# Side-chain swaps in a minibinder against a BFN domain protein

The surface this binder covers, on a BFN domain-containing protein from Micrococcales, has two main parts. One is a helix rich in small side chains, with its neighboring strands and loop. The other is a largely helical stretch near the C-terminus, where phenylalanines lie among charged residues. The binder spans both with three helices and 63 residues. All complexes described here are computer models, and the binding outcomes are predicted from them, not measured.

Target sequence: MRLLGVRVRLNAPEHEVLVILDEDAGERSLPIVIGPHEAVAIATVQAGMPMPRPGTHDLLVACVDAAGSGIRQVEITEVRGGTFIAEVVLQNGTRVDSRASDAIAVALRAKVDVWCAEDVLDDAAVVLDVDEDDREHVHLAGTLADDEADERVSEFREFLERVEPEDFSDRDESGS

Starting binder: PSRREIIGKFEVYAERVYQFGDDNQIFLANDLIMGIKESDDGFEAWELTQMLFRLIEFVVENY

Modelled complex:
């Protein structure tokens, strides 16, 4: 019941994100619907993108380590009404309740295994066709020179320095 | 700047991720864009834009 592969995929028709956990010794995969925000915590690790500050999941791992324990593994223990329930298992044997998305994000950062109860696999696992991934989505970009690419990113950085959270709020309908 | 202007700028610069990024980086860009478009919280959308820009920088600097 060890899950080794962690993949994230857009379910574009329903505007959903799937985290997909592949069975270690089998062909089954466990698809879990998560939100785009929860997916960011998983996808940043998979993208290899360094973060300038520790996120909440990074801090959680660091706090457990600093307290003299560590994370042993995470487990997906139950599916209840379409909601996946997980536990973070500490080295000292303590079990901490968690959302599945948080447990996965923690496991990736702590570099520990994700385990799944056989009942959950029996209930929710599927066999996925490998041709269903998004690899075929190829976006043809304009032909920019490398020097122009760097300069335009600098211009965009200056633009973003002027952007504020209020710019994303419901906009003024006056048209003025 | 307006929300429309901000999204329009990201669409132009995110092309670098589509051009030079791997499958995981492309997924992250798409996930962030979807989150920016669908968020009802201005601080959340603003945070997602900062992350998307960081991804664009990372891809451009490392291709």
């Amino acid at each position: 019941m060890r899950l080794l592969g962690v993949r994230v995929r857009l379910n574009a028709p329903e505007h959903e994100v799937l985290v997909i956990l592949d069975e270690d010794a089998g062909e089954r995969s466990l698809p879990i619907v998560i939100g785009p925000h929860e997916a960011v915590a998983i996808a940043t690790v998979q993208a290899g993108m360094p973060m300038p500050r520790p996120g909440t999941h990074d801090l959680l791992v660091a706090c457990v380590d600093a307290a003299g324990s560590g994370i042993r593994q995470v487990e997906i223990t139950e599916v209840r009404g379409g909601t996946f329930i997980a536990e973070v298992v500490l080295q000292n044997g303590t079990r901490v309740d968690s959302r599945a998305s948080d447990a996965i994000a923690v496991a990736l950062r702590a570099k520990v295994d994700v385990w799944c109860a056989e009942d959950v696999l029996d209930d929710a696992a599927v066999v996925l066709d490998v041709d269903e991934d998004d690899r075929e989505h190829v976006h043809l970009a304009g032909t920019l020179a490398d020097d122009e690419a760097d300069e335009r990113v600098s211009e965009f950085r200056e633009f973003l320095e002027r952007v504020e959270p209020e710019d994303f709020s419901d906009r003024d309908e006056s048209g003025s | 700047p307006s929300r429309r202007e901000i999204i329009g700028k990201f669409e132009v610069y995110a092309e670098r991720v589509y051009q030079f990024g791997d499958d995981n980086q492309i997924f992250l860009a798409n996930d962030l864009i979807m989150g920016i478009k669908e968020s009802d919280d201005g601080f959340e959308a603003w945070e997602l834009t900062q992350m998307l820009f960081r991804l664009i920088e990372f891809v451009v600097e490392n291709y």

Each trial makes one swap in the parent, meaning the best design so far.

## Trial 1: E38N

E38N, in binder helix 2, is predicted to be harmless but no help, so the parent stays. Glu38 only grazes the target's His15 and Pro36, and asparagine finds no lasting partner. Elsewhere, binder Glu44 gains a hydrogen bond to target His37, while binder Met34 leaves target Leu10.

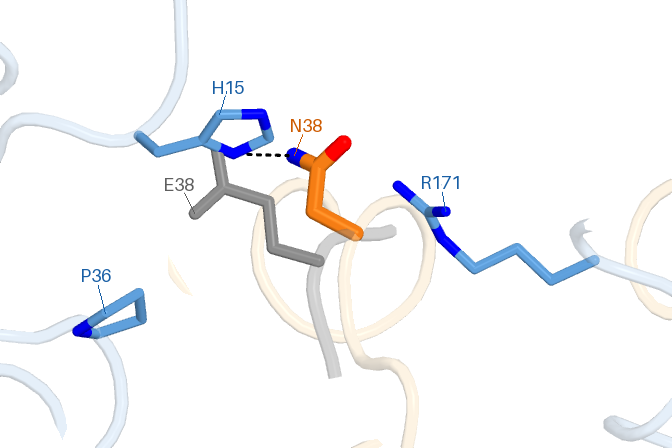
E38N, with the old side chain in gray, the new one in orange, and target His15, Pro36 and Arg171 in blue. Each close-up shows one of several predicted models, with close polar atoms joined by dashes; a bond that most other predictions lack is treated as absent in the text.

## Trial 2: L28I

Computed binding goes down with L28I in helix 2, and leucine is retained. Leu28 rests against the target's Ala43, Thr44, Ala47 and Met49. Isoleucine branches closer to the backbone and may fit this patch poorly, but the variant cannot be placed reliably, so its contacts are unknown.

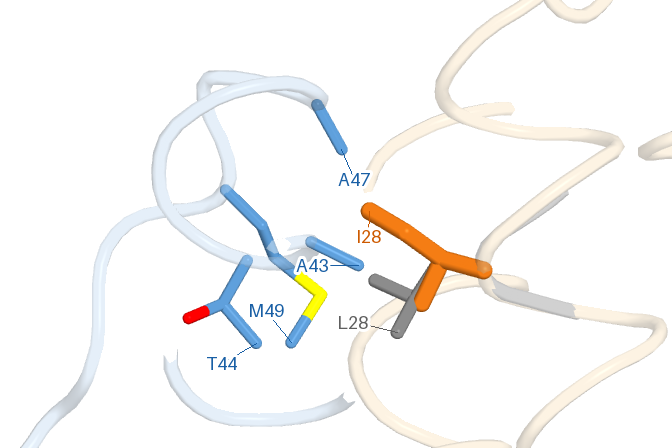
L28I laid onto the parent's pose, beside target Ala43, Thr44, Ala47 and Met49.

## Trial 3: R54I

R54I, in helix 3, is predicted to weaken binding and is dropped. Arg54 lies against target Pro52. The shorter isoleucine might not reach that ring, although the variant's pose is too uncertain to tell.

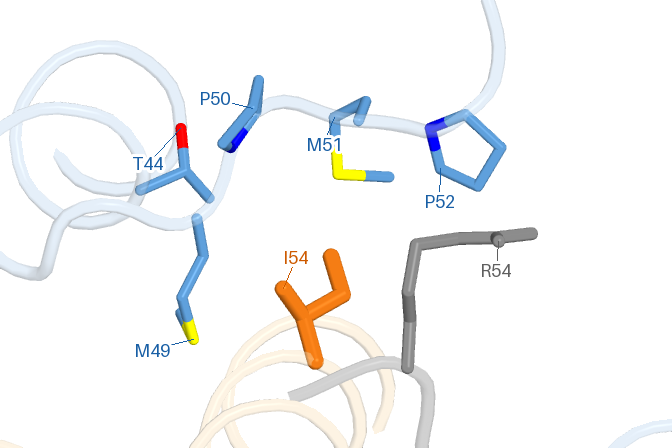
R54I near target Met49, Pro50, Met51 and Pro52.

## Trial 4: E15W

The helix 1 swap E15W is predicted to be harmful, so glutamate stays. Glu15 touches and hydrogen-bonds to target His139. Tryptophan is bulkier and cannot accept a hydrogen bond as a carboxylate does, a possible cause that remains unchecked without a dependable model of the variant.

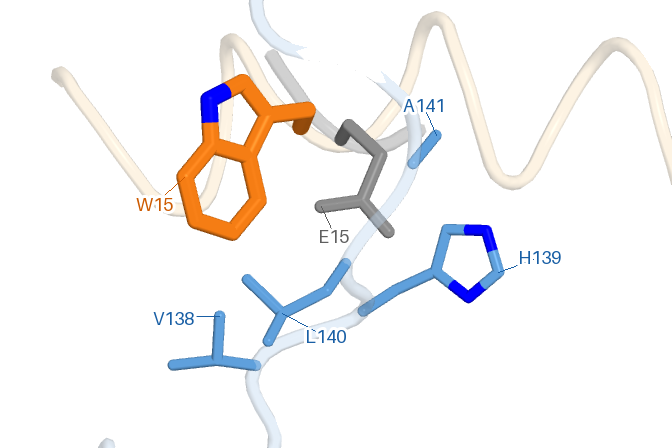
E15W beside target Val138, His139, Leu140 and Ala141.

## Trial 5: Y63R

With Y63R, at the binder's C-terminus, computed binding goes up, and this variant becomes the parent. Tyr63 hardly reaches target Asp146, whereas Arg63 forms a salt bridge with target Asp150. Binder Glu44 also gains a hydrogen bond to target His37, but that brings no net benefit in trial 1, so the new charge pair is the likelier cause.

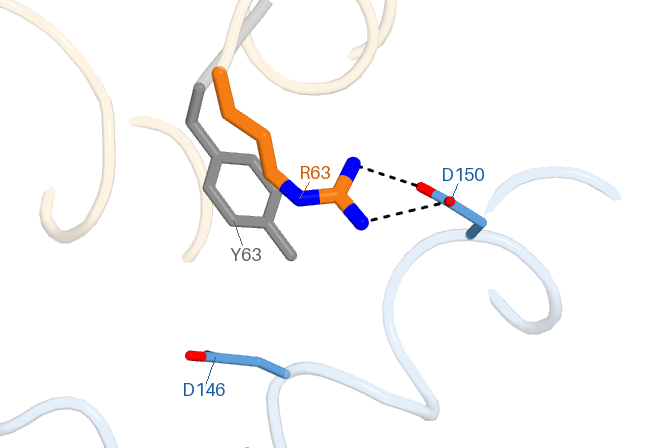
Y63R with target Asp146 and Asp150.

## Trial 6: F53I

F53I, in helix 3, leaves computed binding about level and is not adopted. Phe53 contacts the target's Val153, Phe156, Arg157 and Leu160, of which isoleucine keeps Arg157 and Leu160. The binder's Ile56 and Glu57 now pack against target Phe156 and Arg157, respectively, which may make up for the missing ring.

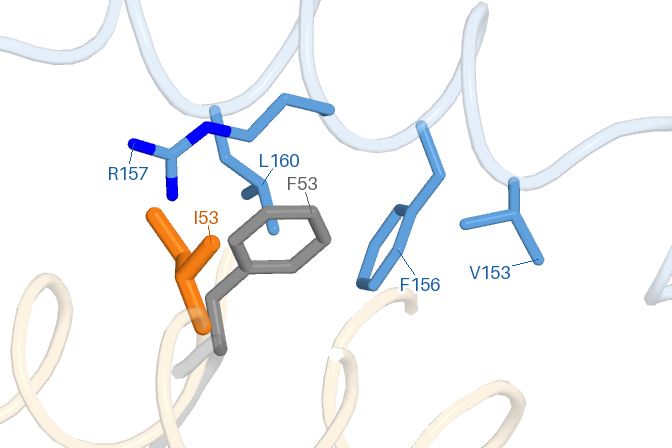
F53I among target Val153, Phe156, Arg157 and Leu160.

## Trial 7: Y18R

Y18R, in helix 1, is predicted to be harmful and is set aside. Tyr18 leans on target Leu140, while arginine lies against target His139 instead. The binder's Phe27 and Met34 also lose touch with target Val17 and Pro36, respectively, so the cost may reflect looser packing beyond the swapped site.

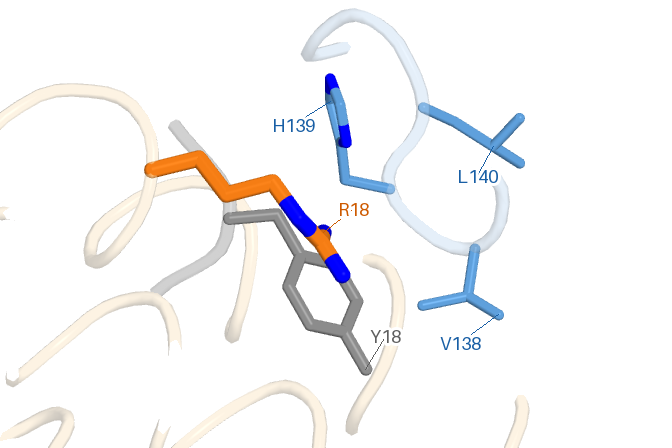
Y18R next to target Val138, His139 and Leu140.

## Trial 8: L55V

Shortening a helix 3 side chain with L55V is predicted to weaken binding, and the parent stands. Both leucine and valine touch target Met49, but binder Leu28 loses its own contact with that methionine. The longer side chain probably helps hold this nonpolar cluster together.

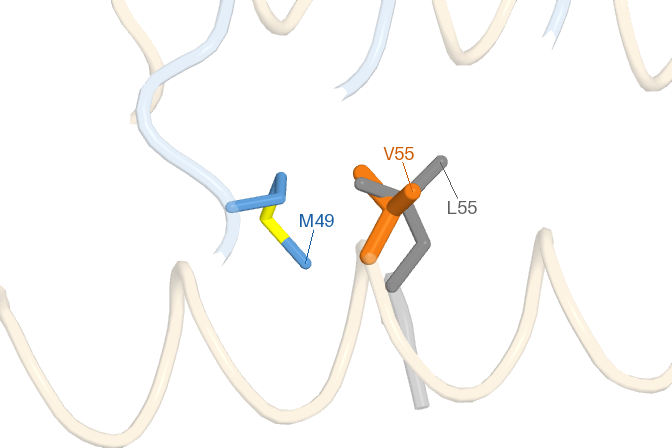
L55V with target Met49.

## Trial 9: F10V

Computed binding goes up sharply with F10V in helix 1, making this the new parent. Phe10 packs against target Phe156 and Leu160, yet valine merely brushes Phe156. Other binder residues shift: Glu5 meets target Phe159, Ile6 meets target Asp167, and Tyr13 hydrogen-bonds to target Glu155, while Pro1, Arg3 and Lys9 give up contacts. The smaller side chain may let the helix settle more comfortably, though the contacts alone do not explain so large a gain.

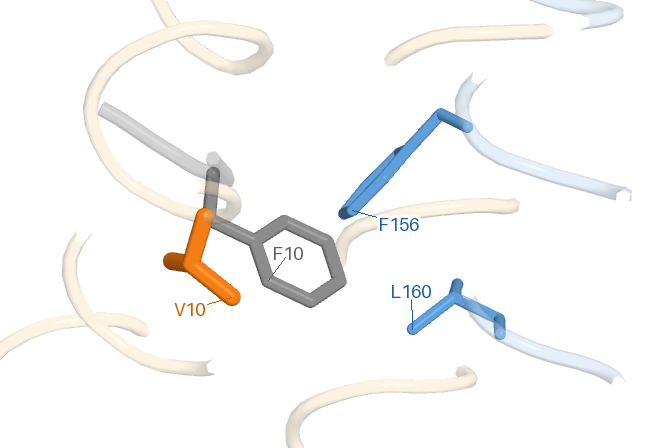
F10V facing target Phe156 and Leu160.

## Trial 10: A45V

A45V, in helix 3, is predicted to weaken binding, so alanine remains. Either residue touches target Phe168. With valine, binder Ile7 also reaches that ring, but binder Arg3 and Ile6 lose their contacts with target Asp167, including a backbone hydrogen bond. The added bulk may nudge this target segment out of place.

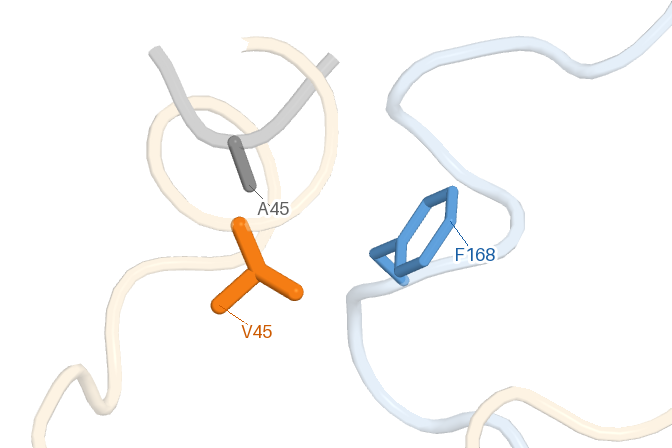
A45V beside target Phe168.

## Trial 11: G35M

The helix 2 swap G35M is predicted to be helpful and is carried forward. Gly35 scarcely meets target His37, whereas methionine spreads across the target's Pro36, His37 and Val40. Some packing is lost elsewhere, but filling this space plausibly outweighs it. Methionine also favors a helix more than glycine does.

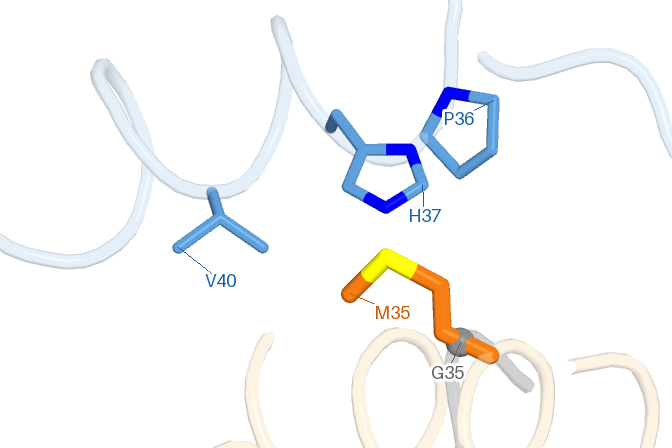
G35M with target Pro36, His37 and Val40.

## Trial 12: Y13F

Computed binding goes down when Y13F removes a hydroxyl from helix 1, and tyrosine is kept. Both rings lie against target Arg152 and Phe156, but only tyrosine touches and hydrogen-bonds to target Glu155. With no other contact changing, that interaction is the likely difference.

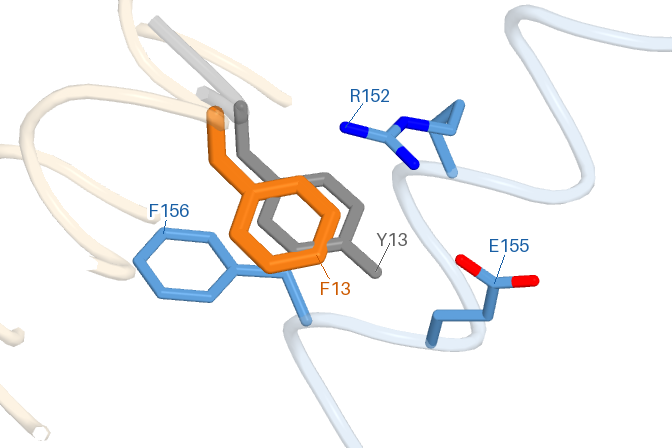
Y13F near target Arg152, Glu155 and Phe156.

## Trial 13: R16L

R16L, also in helix 1, is predicted to be neutral, leaving the parent unchanged. Arg16 packs against target Leu144 and Arg152, and leucine against target Ala149 and Arg152. The binder's arginine makes no salt bridge here, so one set of packing contacts seems to serve as well as the other.

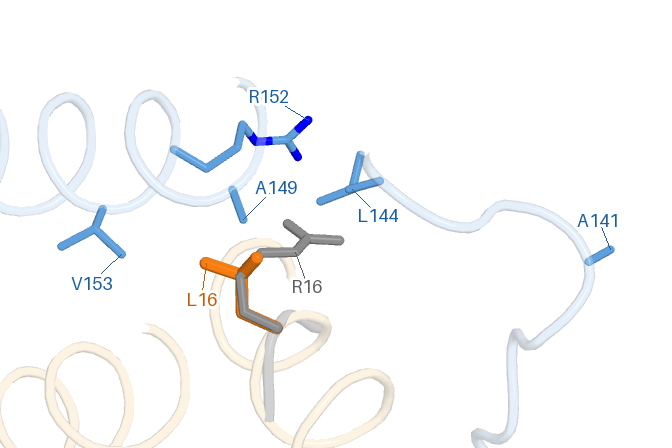
R16L among target Leu144, Ala149, Arg152 and Val153.

## Trial 14: D31L

D31L, in helix 2, is predicted to strengthen binding and joins the parent. Asp31 touches target Pro36, and leucine extends that contact to target Ala39 and Val40. Burying a carboxylate is costly, so a hydrocarbon side chain probably suits this nonpolar patch better. Binder Glu38 also gains a hydrogen bond to target His15, while binder Phe27 and Leu28 shed some packing.

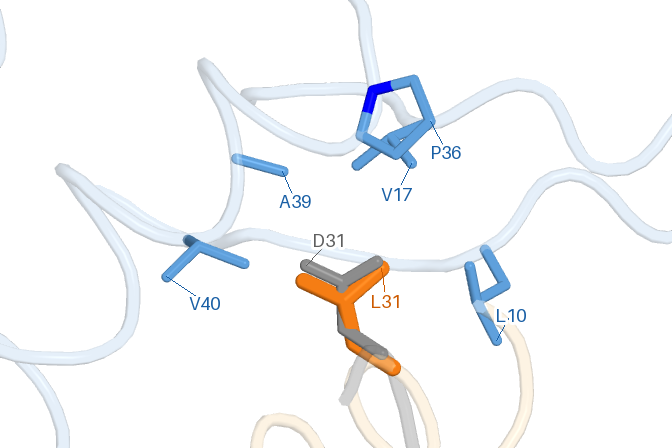
D31L beside target Pro36, Ala39 and Val40.

## Trial 15: D23I

Computed binding holds about steady with D23I in helix 2, and the swap is not kept. Neither aspartate nor isoleucine has a persistent target partner in this parent, so the extra nonpolar surface apparently has nothing to cover.

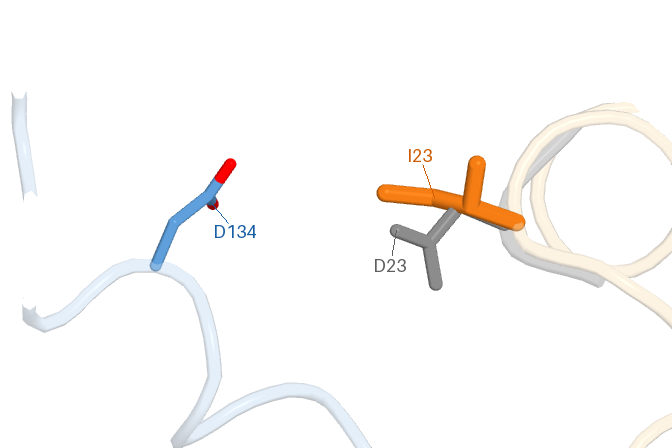
D23I with target Asp134.

## Trial 16: I6H

I6H, in helix 1, is predicted to be harmful, and isoleucine stays. Both residues contact the target's Phe159, Val163, Asp167 and Phe168. With histidine, however, binder Pro1 and Glu5 leave Phe159, and binder Arg3 loses its backbone hydrogen bond to Asp167. A polar ring may sit poorly in this mostly hydrophobic site and loosen the binder's N-terminus.

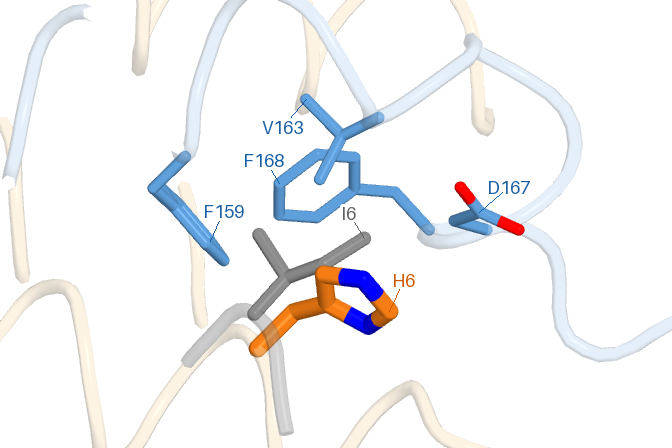
I6H among target Phe159, Val163, Asp167 and Phe168.

## The best design of the series

The top-ranked variant carries F10V, D31L, G35M and Y63R. Its predicted binding is far better than that of the starting binder, and its interface is modeled with confidence.

Final binder: PSRREIIGKVEVYAERVYQFGDDNQIFLANLLIMMIKESDDGFEAWELTQMLFRLIEFVVENR

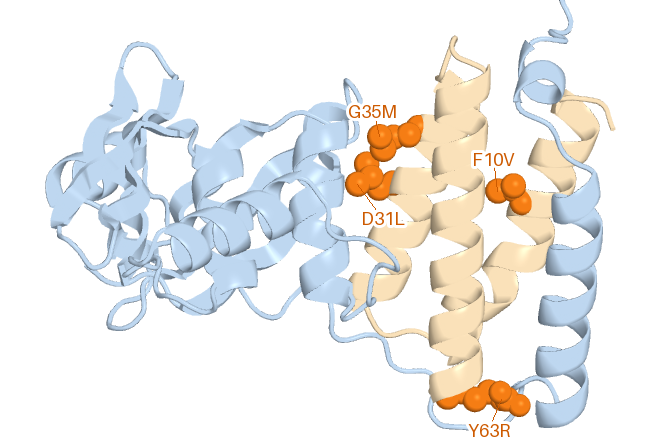
The whole final complex, with the target in pale blue, the binder in pale orange, and the side chains that differ from the start as orange spheres.

## What this target wants from a binder

Along the target surface from Pro36 to Met49, the predictions favor nonpolar side chains with enough reach: leucine at binder positions 28, 31 and 55, and methionine at 35. Shape appears to matter too, since isoleucine at 28 and valine at 55 both lower computed binding.

Against the target's Phe156 to Phe168, the predictions favor fit over bulk, with the binder's Ile6, a modest Val10 and a small Ala45. Nearby acidic residues appear to reward specific polar partners: binder Tyr13 hydrogen-bonds to target Glu155, and binder Arg63 pairs with target Asp146 and Asp150 in the final model. The binder's Phe27, Trp46 and Phe58 also make broad contacts, though no trial tests them.

The models argue against phenylalanine at binder positions 10 and 13, histidine at 6 and valine at 45. They also prefer Glu15, Tyr18 and Arg54 to the one alternative tried at each. Binder positions 16, 23, 38 and 53 tolerate their swaps without gain. Added hydrophobicity is predicted to pay where it covers a nonpolar target patch without crowding it.